# Fitting a helical minibinder to a CENP-V/GFA domain

The chemical problem at this site is how to cover hydrophobic side chains that lie among charged groups and polar backbone. Burying the former is favorable, but taking water from the latter costs energy unless the binder supplies new partners. The site is a patch of strands and loops on a CENP-V/GFA domain-containing protein from Legionellales, and the binder is a helical protein of 76 residues.

Target sequence: MYTLKGACHCGNIKLEFNTPKSPQALWLRKCSCSFCHKQGNINVADPEGFLIIKIENKENTFFYQMGHKTSDRLFCGTCGVYIGGLMTYEGKSVCVLNANTLDTDNNLSMPTEINVSAQTPEERILGRMSRWMPFEIV

Starting binder sequence: GMEERLAEVARRVFDDPRAALDMLRELTEDLRAAGHGELADFFERSIEEMAENAGDPIARKRIFWRMYRAYRDAVQ

Backbone model:
Amino acid sequence: MYTLKGACHCGNIKLEFNTPKSPQALWLRKCSCSFCHKQGNINVADPEGFLIIKIENKENTFFYQMGHKTSDRLFCGTCGVYIGGLMTYEGKSVCVLNANTLDTDNNLSMPTEINVSAQTPEERILGRMSRWMPFEIV
Amino acid sequence: GMEERLAEVARRVFDDPRAALDMLRELTEDLRAAGHGELADFFERSIEEMAENAGDPIARKRIFWRMYRAYRDAVQ
């Protein structure tokens, strides 16, 4: 069992990524979509894991909605750091974490480039439901 | 050890809830035999809650990770 810790820059949002996988076994993904390209983020999730998002001041959060209405991108409203993507589909909520928010001493794997442009919207949603992870905001 | 067994439960709690519950029941018996009676009592209640949520794999994961945090706190 592994617990990877992280935060935004100012500390308002703290992260606890829990997984049965070693850090080197986690699949880090660099998505070529327009949002991820502009952000420079690295995506990580483990469907066998669990993310805890601790927010000290919830008023200092910012959610950017993509044009598809079910997916929100969470940012710290104070320091502007991108935290991750949240999605609810058929009453089930899953997330992907920006791996750049994790502490740098975790020995993470090399990112793999991915391209989702050939996928339909439904294929993207179902893929997220299988690859992303459960989470809790506290 | 206990950590490896709990890691295996984490891998199964989403897709194979019956196997996950059986493993947790065995772990609970071993915790009690090792003198962790209060933790074992909490595990028994959590197993009942997890079984009541058989149709909700996300709820089962939340319950499991709460159990793991209680285990980690008790053995440190």

All structures and binding effects here are computed, and would take experiments to confirm. Each step mutates the parent sequence, meaning the best binder design so far, and is judged against it.

## Helix 1 and the face of helix 4

The first step is M2F, at the start of helix 1. The starting binder cannot be placed reliably on the target, so M2 has no contacts to describe. Affinity is expected to stay about the same, and the mutation is dropped. With phenylalanine, the placement remains uncertain.

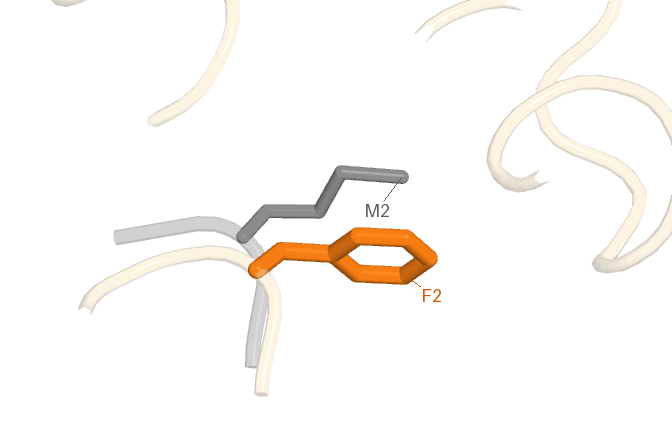
M2F is shown with the old side chain gray and the new one orange; target residues are blue in close-ups, but none is near enough to appear here. Dashes in these pictures mark polar contacts in a single prediction; a bond that most other predictions lack is treated as absent in the text.

Next, I58W+W65Y changes two positions on helix 4, neither with a defined partner yet. The pair is expected to enhance affinity, and this variant becomes the parent sequence. The binder now settles into a definite position, with W58 against target K92, V94, M129 and P134. Its Y65 lies on target M1, N18, G49 and F50 and hydrogen-bonds to the backbone of target E48. The broad indole may cover more surface than isoleucine could, and tyrosine may fit its niche better than tryptophan, but their contributions cannot be separated.

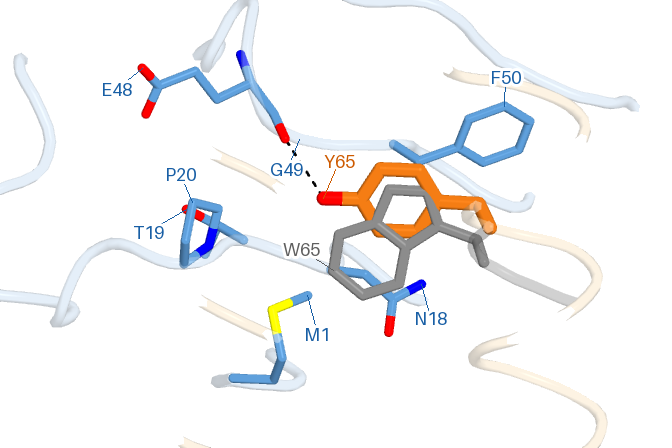
W65Y is shown among target M1, N18, E48, G49 and F50.

One helical turn beyond Y65, R69F replaces an arginine that rests against target I52. This mutation is expected to help greatly and is carried forward. The ring keeps the I52 contact and adds target N18 and F50. Elsewhere, binder R62 gains a hydrogen bond to the backbone of target F135, and binder Y65 trades its contact with target N18 for packing against E48. Target F50 and I52 offer a hydrophobic strand surface, which phenylalanine can probably cover without the cost of burying a charge.

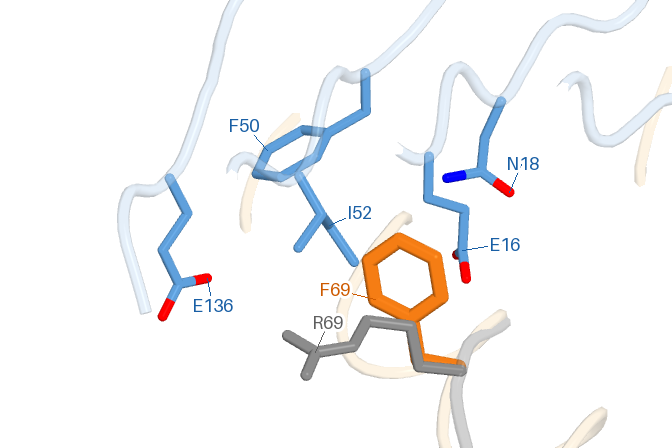
R69F is shown facing target N18, F50 and I52.

## Helix 3 and the length of helix 4

M50L alters a helix 3 methionine that has no persistent contact with the target. It is expected to reduce affinity, so methionine stays. Leucine makes no lasting contact either, leaving the result unexplained by the interface; its branched shape may suit the binder's own packing less well.

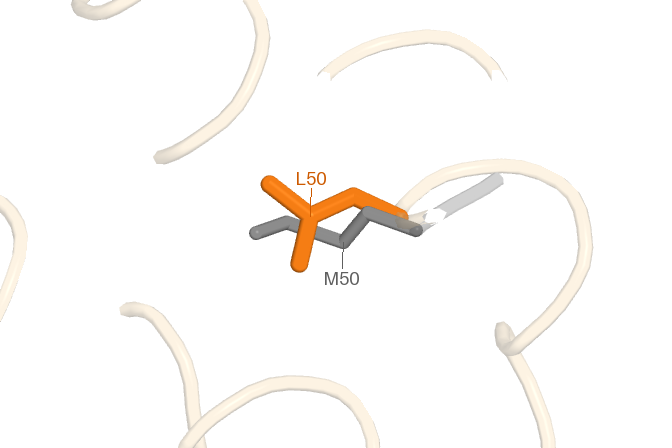
M50L is shown with no target residue near enough to draw.

W58L+F69Q removes two aromatic side chains. In the parent sequence, W58 now leans on target K92 and M129, and F69 covers target N18, F50 and I52. The step is expected to hurt badly and is discarded. The binder no longer has a well-defined position. Leucine offers less surface than tryptophan, and glutamine brings a polar amide to a hydrophobic patch, so either could be responsible.

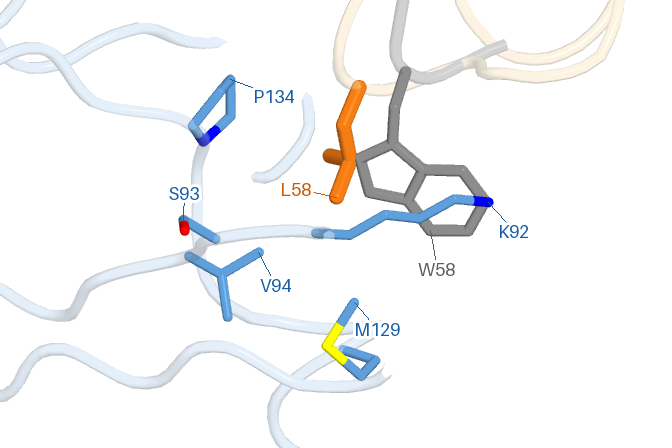
W58L is shown beside target K92, S93, V94, M129 and P134.

With R62D+F69A, the binder changes the arginine bonded to the backbone of target F135, along with the same ring over target N18, F50 and I52. A large reduction in affinity is expected, and the parent sequence stands. No dependable complex emerges. Alanine would leave the hydrophobic patch mostly uncovered, while aspartate cannot donate a hydrogen bond as arginine does. Both replacements of F69 fit a need for the ring, though neither tests it alone.

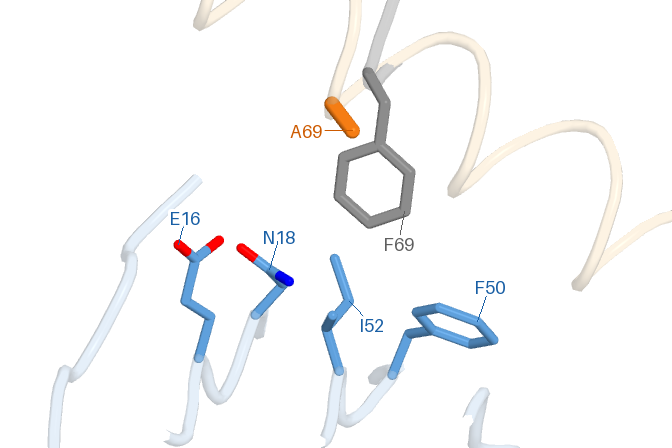
F69A is shown with target E16, N18, F50 and I52.

L6I+R72M pairs a helix 1 leucine that only grazes target M1 with a helix 4 arginine that hydrogen-bonds to target T3 and N18 and forms a salt bridge with E16. Together the mutations are expected to reduce affinity sharply, and neither is kept. The variant's placement is too uncertain to assign contacts. Methionine has much of arginine's length but lacks its charge and donors, a plausible cause, although isoleucine could also disturb helix 1.

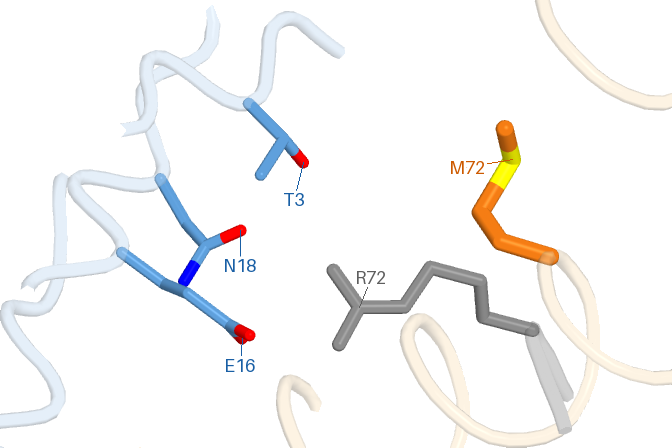
R72M is shown near target T3, E16 and N18.

Near the end of helix 4, A74V enlarges a residue with no regular partner on the target. This is expected to hurt, and alanine is retained. Valine finds no partner either, so contacts offer no explanation. Its beta-branched side chain is generally less comfortable in a helix, which may matter here.

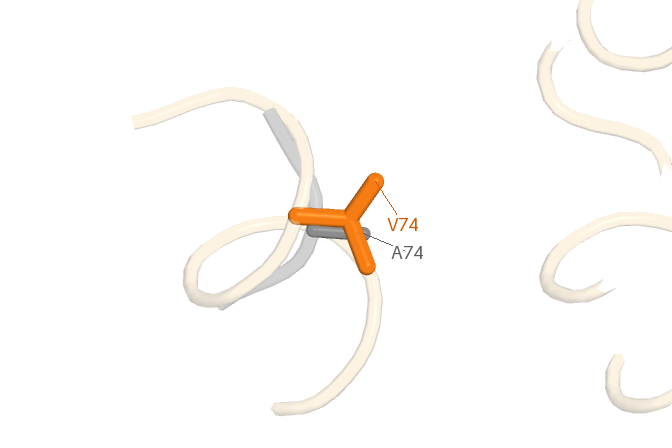
A74V is shown without target residues, none being close enough.

## Around the target's N terminus and the P47–G49 loop

Y65F removes the hydroxyl from a tyrosine that sits against target M1, E48, G49 and F50 and hydrogen-bonds to the E48 backbone. Little change in affinity is expected, so the parent sequence keeps tyrosine. Phenylalanine loses the hydrogen bond but touches the same residues. The ring therefore seems to do most of the work, perhaps because the bond only repays the cost of taking the hydroxyl out of water.

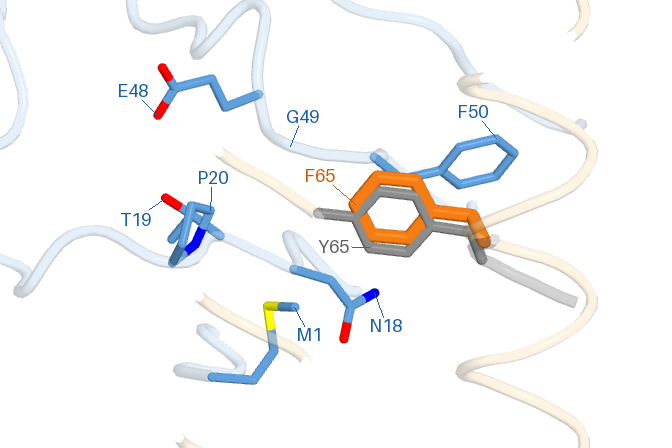
Y65F is shown amid target M1, N18, E48, G49 and F50.

R11K+K61N changes two basic residues. Binder R11 contacts target P20 and E48 and bonds to the P20 backbone, while binder K61 bonds to the backbone of target P47 and lies along P134. The combination is expected to reduce affinity and is set aside. K11 retains only the packing against target P20, and N61 merely brushes target P47 through F50 and P134. Both backbone bonds are gone, probably because the shorter side chains cannot deliver their donors to the same places.

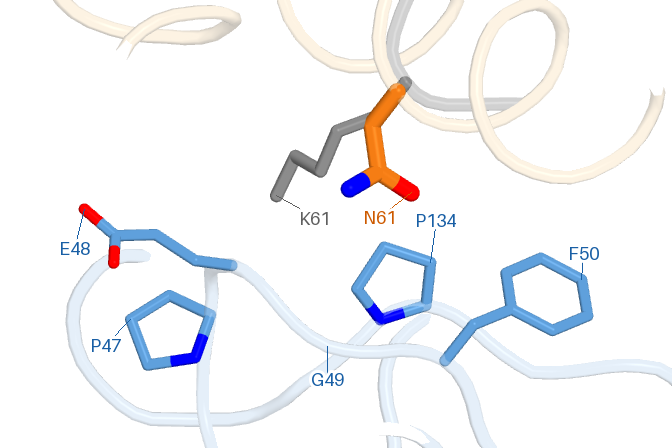
K61N is shown next to target P47, E48, G49, F50 and P134.

In F14V+A19V+Y68F, only Y68 starts with a consistent contact, against target M1; binder F14 on helix 1 and A19 on helix 2 have none. The step is expected neither to help nor to hurt appreciably, and is not adopted. F68 still meets target M1, and neither valine engages the target. Binder R62 gains contact with target F50, but W58 loses target M129 and R72 loses its bond to target T3. These shifts may roughly cancel.

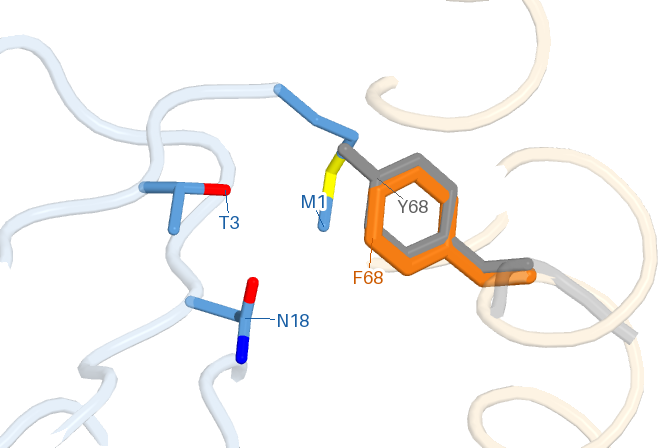
Y68F is shown with target M1, T3 and N18.

F14V+P57V+Y68F again changes F14 and the tyrosine on target M1, this time with a proline at the start of helix 4 that, like F14, has no sustained target contact. This combination is expected to enhance affinity greatly, and all three mutations enter the parent sequence. V14 now touches target E48, F68 stays on target M1, and V57 has no lasting partner. Binder W58 gains a hydrogen bond to the backbone of target S93 while leaving M129, and the bonds from R11 to target P20 and from R72 to target T3 disappear.

Replacing proline may let the start of the helix adjust and reposition the neighboring tryptophan. However, the previous step also carried A19V, which could have masked a benefit from the shared mutations, so P57V cannot take sole credit.

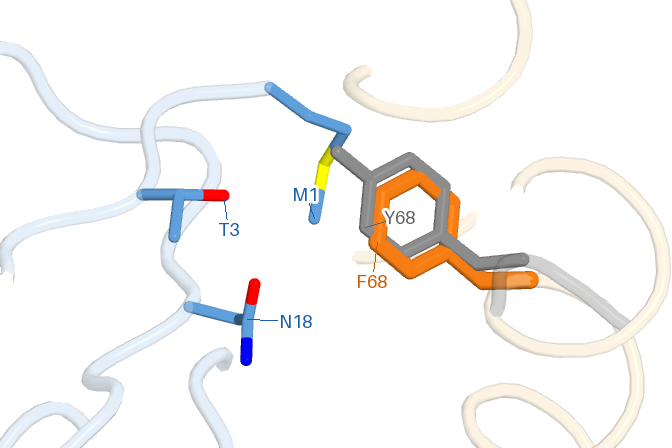
Y68F, here part of F14V+P57V+Y68F, is shown beside target M1, T3 and N18.

## The polar contacts of helix 4 and their neighbors

E3R+R72M reverses a helix 1 charge that lightly touches target M1, and replaces the arginine that pairs with target E16 and hydrogen-bonds to N18. It is expected to hurt severely and goes no further. The binder again lacks a reliable placement. R72M has now given this result with two different companions, which points toward the arginine's polar contacts without isolating them.

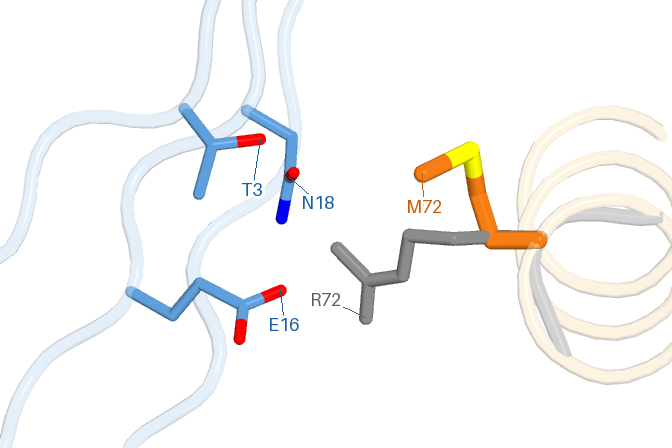
R72M is laid onto the parent sequence's pose, with target T3, E16 and N18.

The next step, K61H+R62K, involves the lysine spanning the target's P47 backbone and P134, and the arginine bonded to the backbone of target F135. Affinity is expected to fall steeply, so both original residues stay. H61 bonds to the backbones of target P47 and G49 and contacts E48 and P134, whereas K62 holds no stable contact. Binder R11 regains its bond to target P20, and V14 loses target E48. Positive charge alone seems insufficient to preserve the contact at position 62.

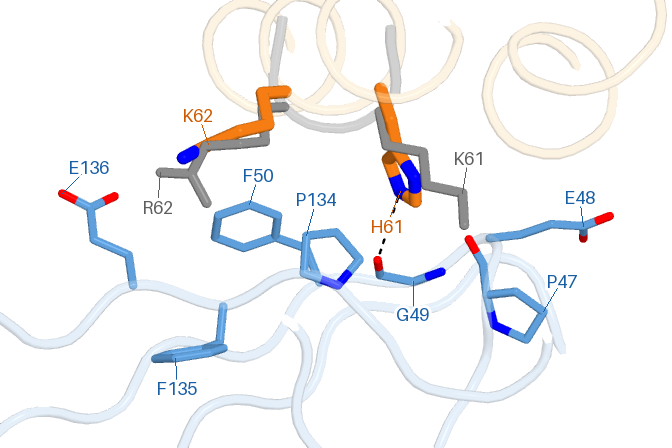
K61H+R62K is shown with target P47 through F50 and P134 through E136.

K61H alone changes just the lysine that meets target P47 and P134. It too is expected to reduce affinity greatly and is rejected. Histidine makes the same contacts as in the previous step, but binder V14 loses target E48 and binder D56 loses its salt bridge to target K92. W58 gives up its bond to target S93 while gaining contact with V94 and P134. Accommodating a short, mostly neutral ring may shift the binder at the expense of contacts elsewhere, so an added hydrogen bond need not be a net gain.

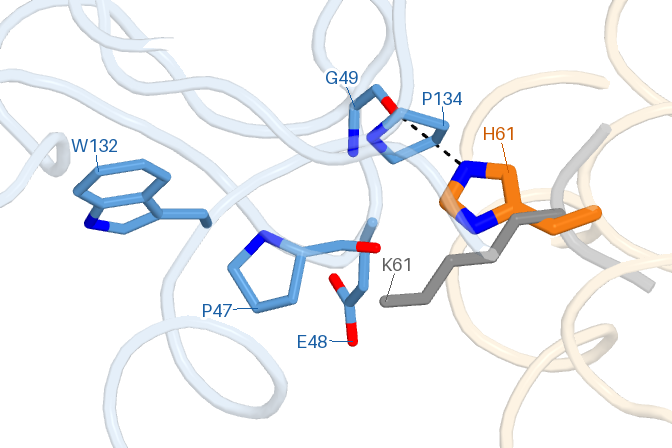
K61H is shown among target P47, E48, G49, W132 and P134.

W58E+F68M+R72Q reaches along helix 4. W58 rests on target K92 and S93 and bonds to the S93 backbone, F68 touches target M1, and R72 engages target E16 and N18. These mutations are expected to hurt greatly, and the parent sequence is unchanged. No trustworthy arrangement is predicted. Losing aromatic surface and a salt bridge together could loosen both ends of the helix, though the blame cannot be apportioned.

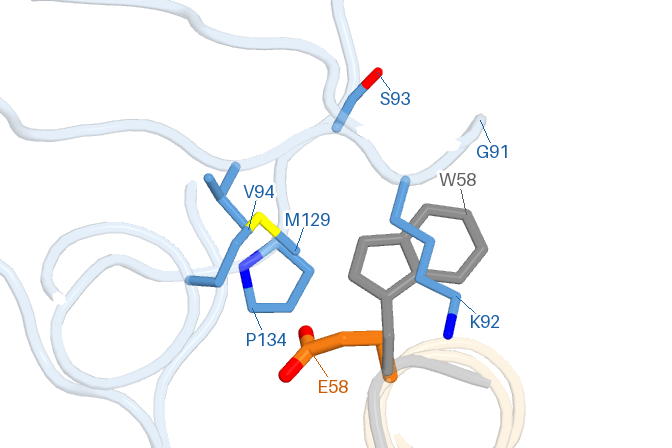
W58E is laid onto the parent sequence's pose, near target K92, S93, V94, M129 and P134.

K61F puts a hydrophobic ring in place of the lysine that bonds to target P47 and lies against P134. The mutation is expected to reduce affinity markedly and is not kept. The binder's position becomes uncertain. Phenylalanine cannot donate the hydrogen bond, but asparagine and histidine have donors and those variants also fall behind, suggesting that lysine's reach, flexibility and charge matter too.

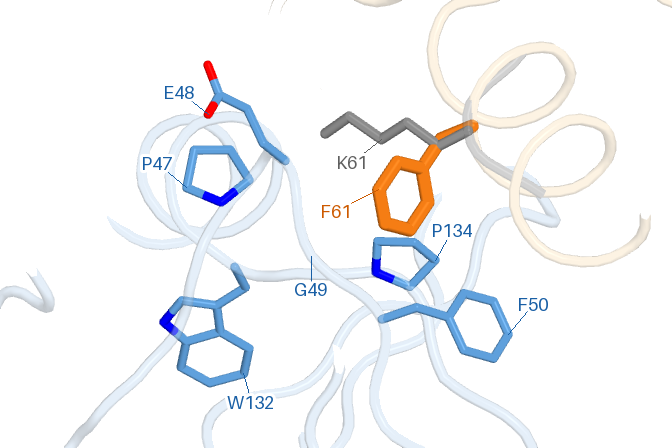
K61F is laid onto the parent sequence's pose, beside target P47 through F50, W132 and P134.

## The whole interface

The best design overall carries F14V+P57V+I58W+W65Y+Y68F+R69F. Its interface is confidently modelled, and these mutations together are expected to enhance affinity greatly over the start.

Final binder sequence: GMEERLAEVARRVVDDPRAALDMLRELTEDLRAAGHGELADFFERSIEEMAENAGDVWARKRIFYRMFFAYRDAVQ

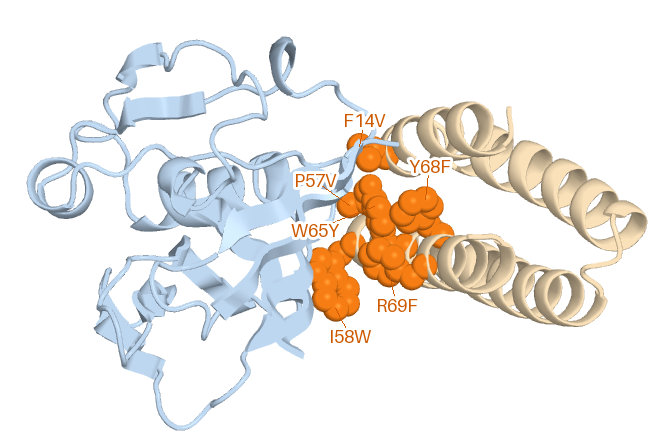
The final complex is shown with the target pale blue, the binder pale orange and the side chains that differ from the start as orange spheres.

The predictions favor an interface carried by an aromatic face on binder helix 4. It has tryptophan at 58 against target K92 and S93, tyrosine or phenylalanine at 65 over target M1 and E48 through F50, and a ring at 68 on target M1. Phenylalanine at 69, covering target F50 and I52, is the clearest single gain.

They also favor long, basic side chains around those rings: lysine at 61 for the target's P47 backbone, arginine at 62 for its F135 backbone, and arginine at 72 for its E16 and N18, although only position 61 is tested alone. Binder D56 adds a salt bridge to target K92, while A7, A10, R11 and V14 on helix 1 together cover target M1, P20 and E48. Valine at 57 belongs to the favored combination, possibly through an effect on helix shape.

The changes to avoid, on these predictions, are rings at 61, smaller or polar replacements at 58 and 69, and shortening or neutralizing the basic side chains. Positions without target contacts also deserve care, since even M50L and A74V are expected to reduce affinity.